The target was the siderophore-iron reductase FhuF from Pseudomonadales: MLSRVYTGPLEGIAPVRVPVPTDCETLCASDLLDPQTLTSLLNRFGGSYPGGDRRAVASLWSKWHLSNVLAHGLAANLLLERELPLALEETRIELSPEGYTVGLCLQNEGILLTSGNAQQRFERIIDRHLEPLIRALSDWSGAAPRVFWSNAGNYFEYFAQALQTHPLALAHTNAPALEILETRVLANGKRNPLYKPVRYQPMANGAQRVRQLCCLRYLLPTVQYCENCPLTCLKSNKKPASH

The starting nanobody, numbered sequentially rather than by an antibody scheme, was: QVQLVESGGGLVQAGGSLRLSCAASGRTSGIYPSGWFRQAQGKEREFVATIDKLLETSYYTNSVKGRFTISRDDATNTVYLQMNSLKPEDTAIYYCAATTKIYLKPALGPEEYAYWGQGTQVTVSS

The predicted pose of the binder on its target:
Amino acid sequence: MLSRVYTGPLEGIAPVRVPVPTDCETLCASDLLDPQTLTSLLNRFGGSYPGGDRRAVASLWSKWHLSNVLAHGLAANLLLERELPLALEETRIELSPEGYTVGLCLQNEGILLTSGNAQQRFERIIDRHLEPLIRALSDWSGAAPRVFWSNAGNYFEYFAQALQTHPLALAHTNAPALEILETRVLANGKRNPLYKPVRYQPMANGAQRVRQLCCLRYLLPTVQYCENCPLTCLKSNKKPASH
Amino acid sequence: QVQLVESGGGLVQAGGSLRLSCAASGRTSGIYPSGWFRQAQGKEREFVATIDKLLETSYYTNSVKGRFTISRDDATNTVYLQMNSLKPEDTAIYYCAATTKIYLKPALGPEEYAYWGQGTQVTVSS
């Protein structure tokens, strides 16, 4: 039962809804691959940021969506050894009135993972949800796919670390996720787009977690740099720079 | 014992600016100052702005969009509200609020916040 994961570090997170509800606006995630549907949704979301750069609108939208997918997907995968039905065609998203993702709606609670290496363990999330969606977002916005992969990596790493403190976690529960983040080249010979998405910079009272690549949100008219932004444009505490 | 301490309120002319700040004191582990609410005389407390720790996204009530900016300094665990182009209708007691949970949606309701400051008065005169 998936309900067991929504404790400890995930206590504030609304569980995935199973079966798909009829009391809220939902959208099949694979419909986001249709350019007309994606344009309608991202224009709706961008309405909150008049005059905003399309690259930044898409990047910010993806932070909502990717954090949802990865929070639920990694929790089930790492804590319960369950593969959620998270391919785009298997996933419905619950939308806010402004058009950002506020929850996931799934047809079932997934299946137990079989034996496999770390890359196979996350294949459904990475290859069948993240990759095709990121390609669509990149095409729509003109932002490089790397921007969206950096957003995904930020949340992948965050939840991999957070889940190790979960009451259900065992000594090496997050090890498969950490292995992905430390793998530079995938089994197919291609560069891993999730490789080392963050670094930990030493501080007097511990370490500061810093992203490797900026999420571009500072290009929106009323939005400042993110808290763990790699750009040092905030040295003088001045307004965000235009790029 | 956690206390949230607001500062920066006061009296200002219409069109002016103020910057509110709020920091947690005491044992602050797991306490994330992240929201601003306000209460005008005779009205209920209303949401003004929030910034999410995980998503690093900010949200504003419609009447302040474009004029107010929420921000944080993680090193000092301090949340700020920069209020520009102030109007008489912005007159209220402004409350800092802190979360202790990770959310995947904006924390727009007061029930999402575990700790509250005493409030700081902002008065905008015409």

All structures and binding effects described here were predicted by a model, not measured.

The first variant, with asparagine in place of the binder's Thr57 and methionine in place of Lys105, came out far behind the starting design in the prediction. Thr57 in CDR2 had only grazed target Leu60, Trp64 and Arg217, while Lys105 in CDR3 had rested against target Val102. The variant could not be placed reliably on FhuF, and neither mutation could be singled out.

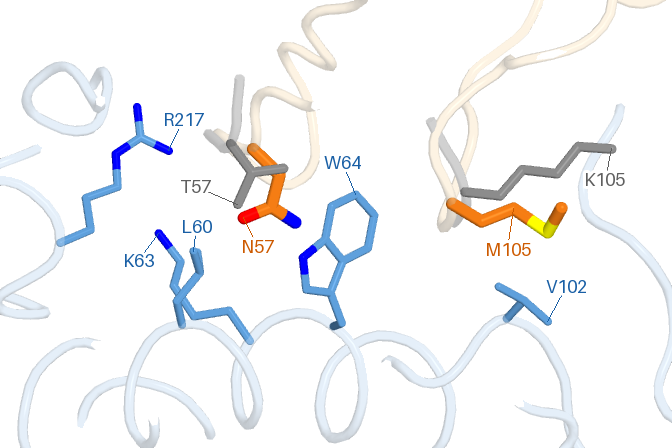
Asparagine in place of Thr57 and methionine in place of Lys105 are shown with target Leu60, Trp64, Val102 and Arg217 (old side chains gray, new ones orange, target blue). Throughout, dashed lines are the polar contacts of just the one model drawn; only those that persist from model to model count as bonds in the text.

Glutamate in place of Leu55 in CDR2 made binding much less likely, by the model. Leucine had packed against target Trp64 and Tyr155. Glutamate kept both neighbors and added a salt bridge to target Lys63 and hydrogen bonds to Lys63, Tyr155 and Arg217. These gains probably did not repay the cost of removing water from a carboxylate beside aromatic rings.

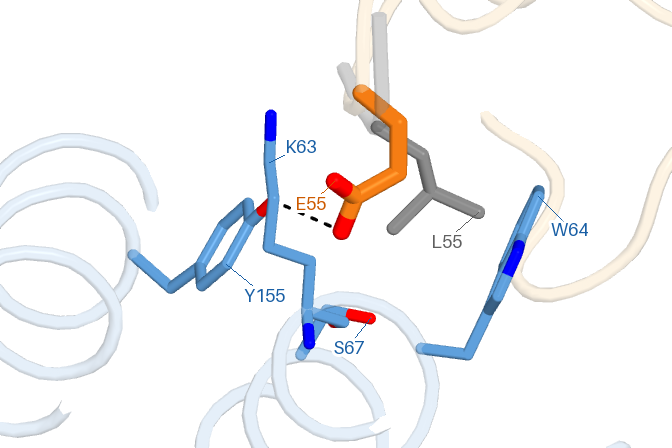
Glutamate in place of Leu55 is shown with target Lys63, Trp64 and Tyr155.

With phenylalanine in place of Tyr59 and threonine in place of Lys101, the design fell behind in the prediction. Position 59 in CDR2 lost its hydroxyl and traded a glancing contact with target Tyr100 for packing against Trp64. In CDR3, lysine had lain against target Glu11 and Gly12, whereas threonine hydrogen-bonded to their backbone and packed only against Gly12. These contacts did not clearly explain the decline.

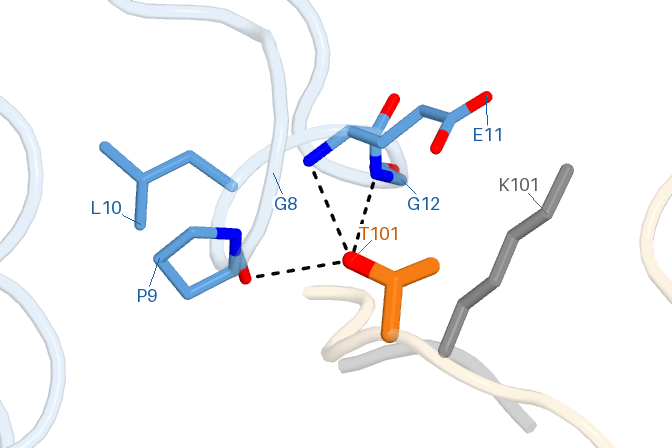
Threonine in place of Lys101 is shown beside the target stretch from Gly8 to Gly12.

Valine in place of Pro106 in CDR3 put the design far behind in the prediction. Proline had sat against target Trp64 and Tyr100, and with valine no dependable binding arrangement emerged. The proline ring may both fit these aromatics and hold the loop in shape.

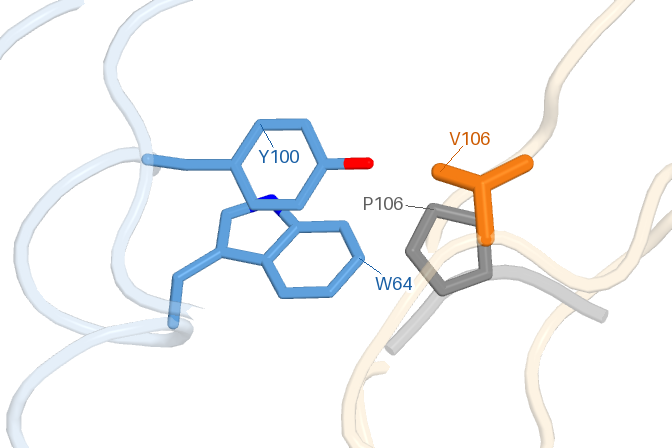
Valine in place of Pro106 is shown with target Trp64 and Tyr100.

A variant with tryptophan in place of Leu104 was much less likely to bind, by the model. This CDR3 leucine had nestled against target Ile13 and the helical residues Ser67 and Asn68. The variant's position on the target was uncertain, possibly because the indole was too bulky for the site.

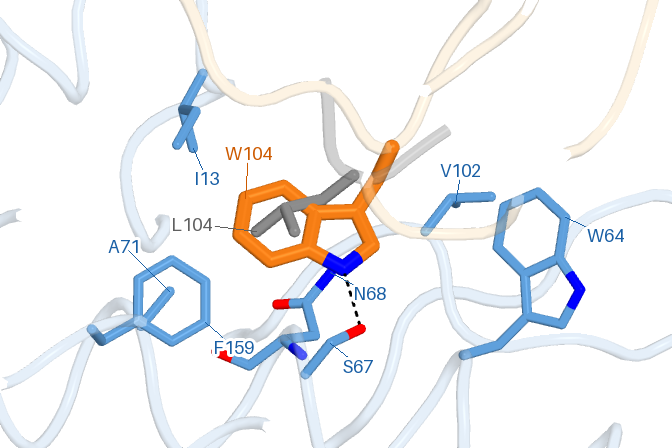
Tryptophan in place of Leu104 is shown with target Ile13, Ser67, Asn68 and Ala71.

Leucine in place of Tyr32, combined with alanine in place of Leu104, also came out far behind in the prediction. No convincing complex was obtained. Tyr32 in CDR1 had made no consistent target contact, so loss of the Leu104 packing was a plausible cause, although an effect on CDR1 structure could not be excluded.

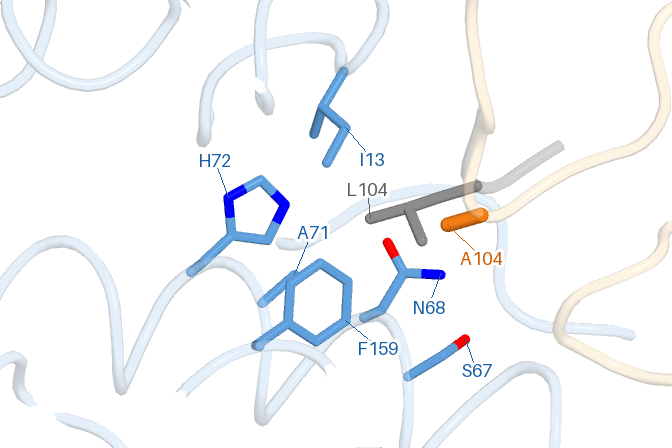
Alanine in place of Leu104 is overlaid on the earlier design's pose, with target Ile13, Ser67 and Asn68.

Leucine in place of Ile51 left the prediction essentially unchanged. Neither isomer at this CDR2 position engaged the target consistently, although binder Leu104 gained a contact with target Ala71. The mutation was not retained.

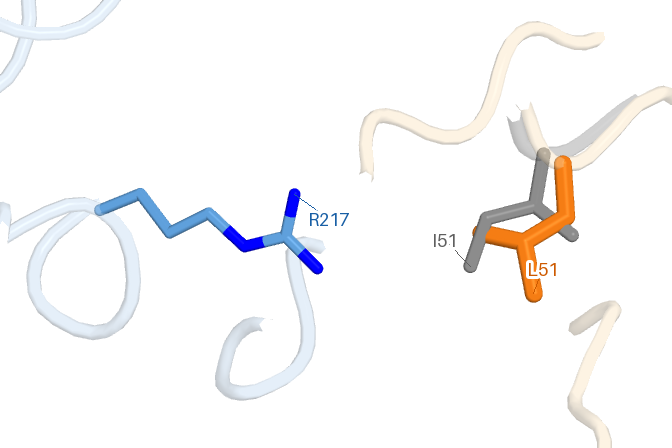
Leucine in place of Ile51 is shown with target Arg217.

With valine in place of Leu54 in CDR2, the nanobody was about as likely to bind, by the model. Valine met the same target aromatics, Tyr155, Tyr158 and Phe159, suggesting that this helical patch accepted either aliphatic side chain. Elsewhere, binder Thr69 reached target Gln224, and binder Ile102 reached target Pro9 and Ile13. The starting design remained the current lead.

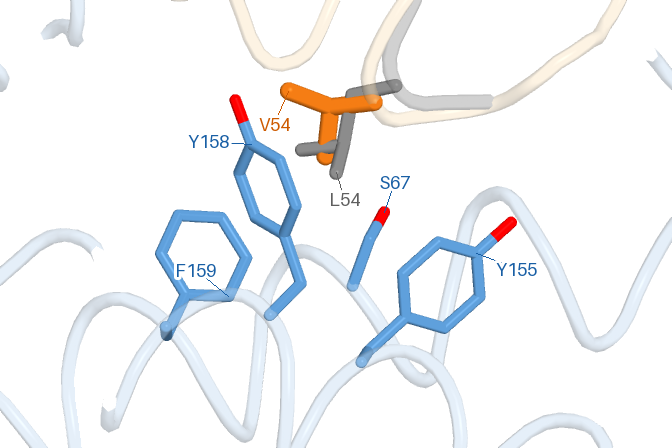
Valine in place of Leu54 is shown with target Tyr155, Tyr158 and Phe159.

Isoleucine in place of Leu55 came out ahead in the prediction and became the current lead. It preserved the packing against target Trp64 and Tyr155, added Lys63, and made a backbone hydrogen bond to Arg217. Binder Asp52 now touched target Trp64, while binder Leu104 gained a backbone hydrogen bond to target Asn68 and contact with Ala71. Glutamate had also reached Lys63 and Arg217, so the advantage probably lay in making these contacts while staying nonpolar.

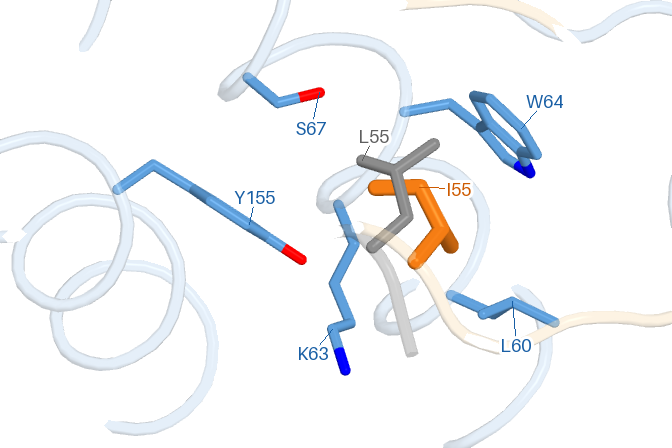
Isoleucine in place of Leu55 is shown with target Lys63, Trp64 and Tyr155.

Adding arginine in place of Lys105 and aspartate in place of Ala114, both in CDR3, made binding more likely, by the model. Lysine had simply packed against target Val102. Arginine also hydrogen-bonded to that residue's backbone and formed a salt bridge with target Glu94, as suits a guanidinium group with several hydrogen-bond donors. A salt bridge between binder Lys101 and target Glu11 was lost. Position 114 had no persistent target contact before or after, making arginine the likelier contributor, though this variant did not separate the two. Both mutations were carried forward.

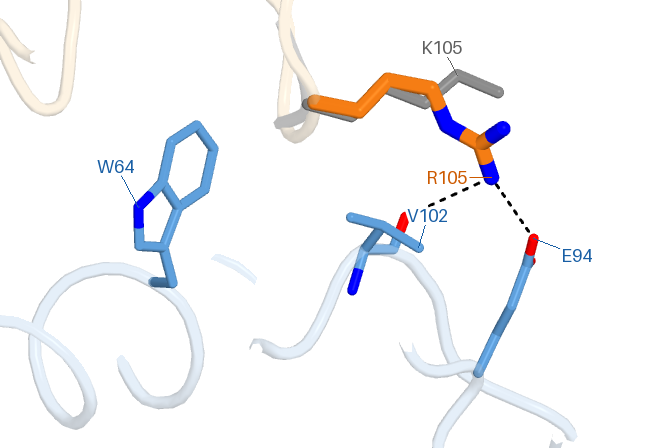
Arginine in place of Lys105 is shown with target Trp64, Glu94 and Val102.

The variant with aspartate in place of Glu56 and isoleucine in place of Leu104 trailed the current lead in the prediction. In CDR2, the shorter aspartate kept the salt bridge and backbone hydrogen bond to target Arg217 but no longer reached Cys226 or Glu227. Isoleucine held on to target Ile13, Ser67 and Asn68 but lost Ala71 and His72. Binder Ile55 also lost its hydrogen bond to Arg217. Reduced reach at either mutated position could have been responsible.

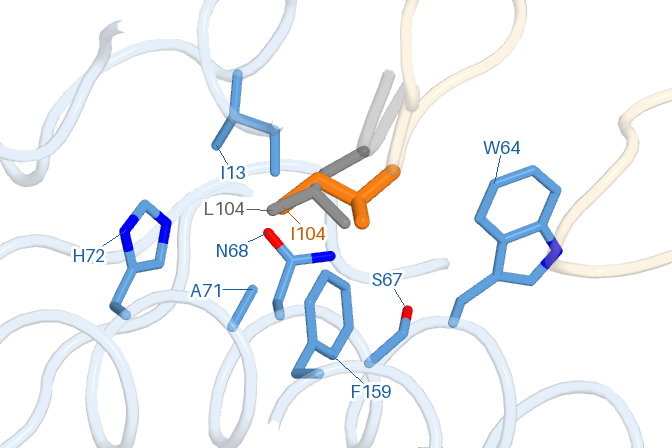
Isoleucine in place of Leu104 is shown with target Ile13, Ser67, Asn68, Ala71 and His72.

Serine in place of Gly30 in CDR1, with threonine in place of Leu108 in CDR3, came out about level with the current lead in the prediction. Neither position had a regular target partner in either design. Binder Tyr59 lost its packing against target Trp64 and Tyr100 at no evident net cost. The mutations were not kept.

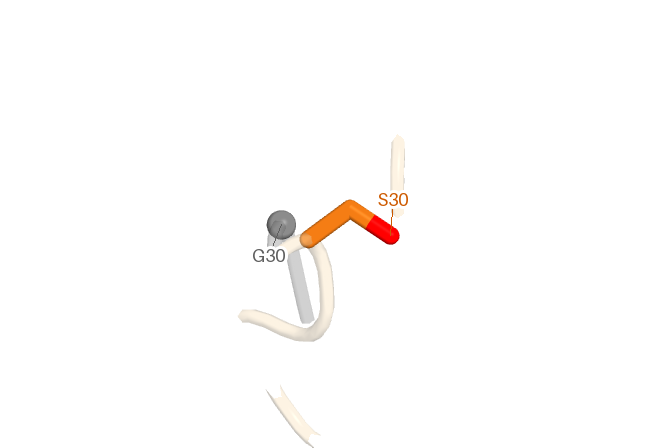
Serine in place of Gly30 is shown, with no target residue near enough to draw.

Glutamine in place of Ile55 and valine in place of Glu56 together made binding far less likely, by the model. Glutamine gained hydrogen bonds to target Lys63 and Ser67 but lost the packing against Tyr155. Valine retained target Cys226 and the backbone hydrogen bond to Arg217, while giving up the Arg217 salt bridge and the Glu227 contacts. Both the added polarity at 55 and the missing charge at 56 may have contributed.

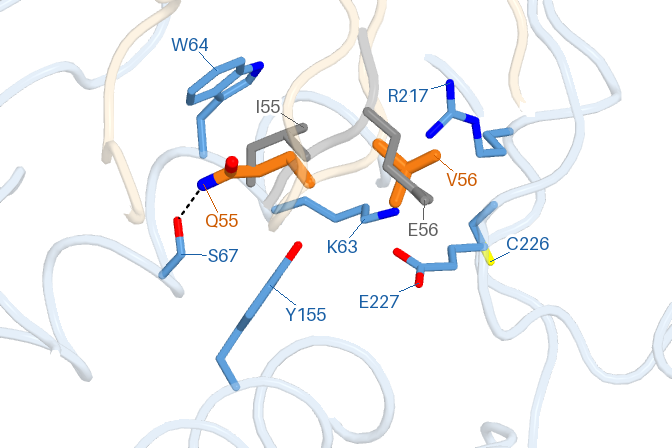
Glutamine in place of Ile55 and valine in place of Glu56 are shown with target Ser67, Tyr155, Arg217, Cys226 and Glu227.

With leucine in place of Ile55 and serine in place of Thr57, the design dropped far behind the current lead in the prediction. Leucine still touched target Lys63, Trp64 and Tyr155 but lacked the backbone hydrogen bond to Arg217. Serine, without threonine's methyl group, contacted target Trp64 instead of Leu60, and binder Asp52 lost its contact with Trp64. Undoing the earlier gain at 55 probably explained part of the drop, and serine may have added to it.

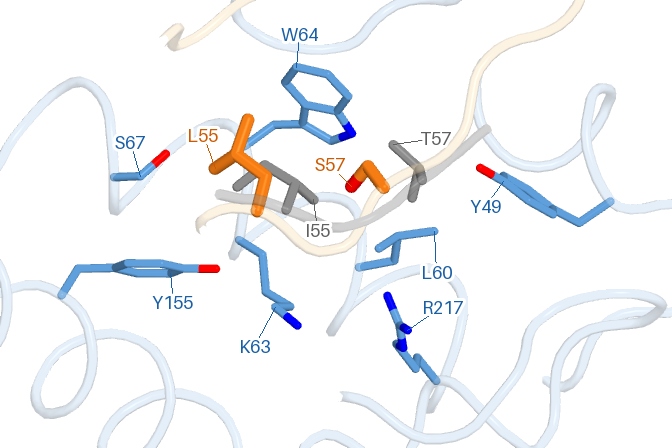
Leucine in place of Ile55 and serine in place of Thr57 are shown with target Leu60, Trp64, Tyr155 and Arg217.

Asparagine in place of Arg105 left the nanobody much less likely to bind, by the model. It maintained both the packing and the hydrogen bond with target Val102 but lost the Glu94 salt bridge. Binder Tyr59 also lost target Tyr100, and new contacts from binder Leu54 and Ile102 did not compensate. This single mutation suggested that a long, positive side chain reaching Glu94 was important.

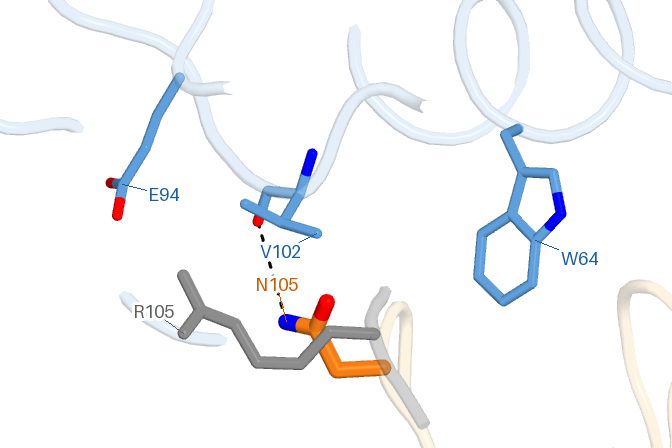
Asparagine in place of Arg105 is shown with target Trp64, Glu94 and Val102.

The best design overall carried isoleucine in place of Leu55, arginine in place of Lys105 and aspartate in place of Ala114. It came out far ahead of the start in the prediction, with a confidently modelled interface, and its sequence was: QVQLVESGGGLVQAGGSLRLSCAASGRTSGIYPSGWFRQAQGKEREFVATIDKLIETSYYTNSVKGRFTISRDDATNTVYLQMNSLKPEDTAIYYCAATTKIYLRPALGPEEYDYWGQGTQVTVSS

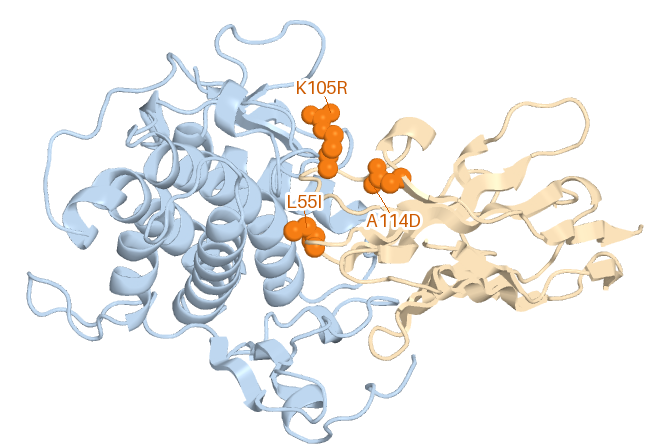
The final complex is shown with the target pale blue, the binder pale orange, and the mutated Ile55, Arg105 and Asp114 side chains as orange spheres.

The predictions favored an interface carried by CDR2 and CDR3. In CDR2, they favored leucine or valine at 54 against target Tyr155, Tyr158 and Phe159, and isoleucine at 55 against target Trp64 and Tyr155. Glutamate at 56, paired with target Arg217, and threonine at 57 appeared worth keeping, although both were changed only alongside other mutations. In CDR3, the model preferred leucine at 104 against target Ile13 and the Ser67 to His72 helical surface, arginine at 105 to reach target Glu94, and proline at 106 against target Trp64 and Tyr100. The changes to avoid were polar or charged residues at 55, a large change of size at 104, a short neutral side chain at 105 and loss of the proline at 106.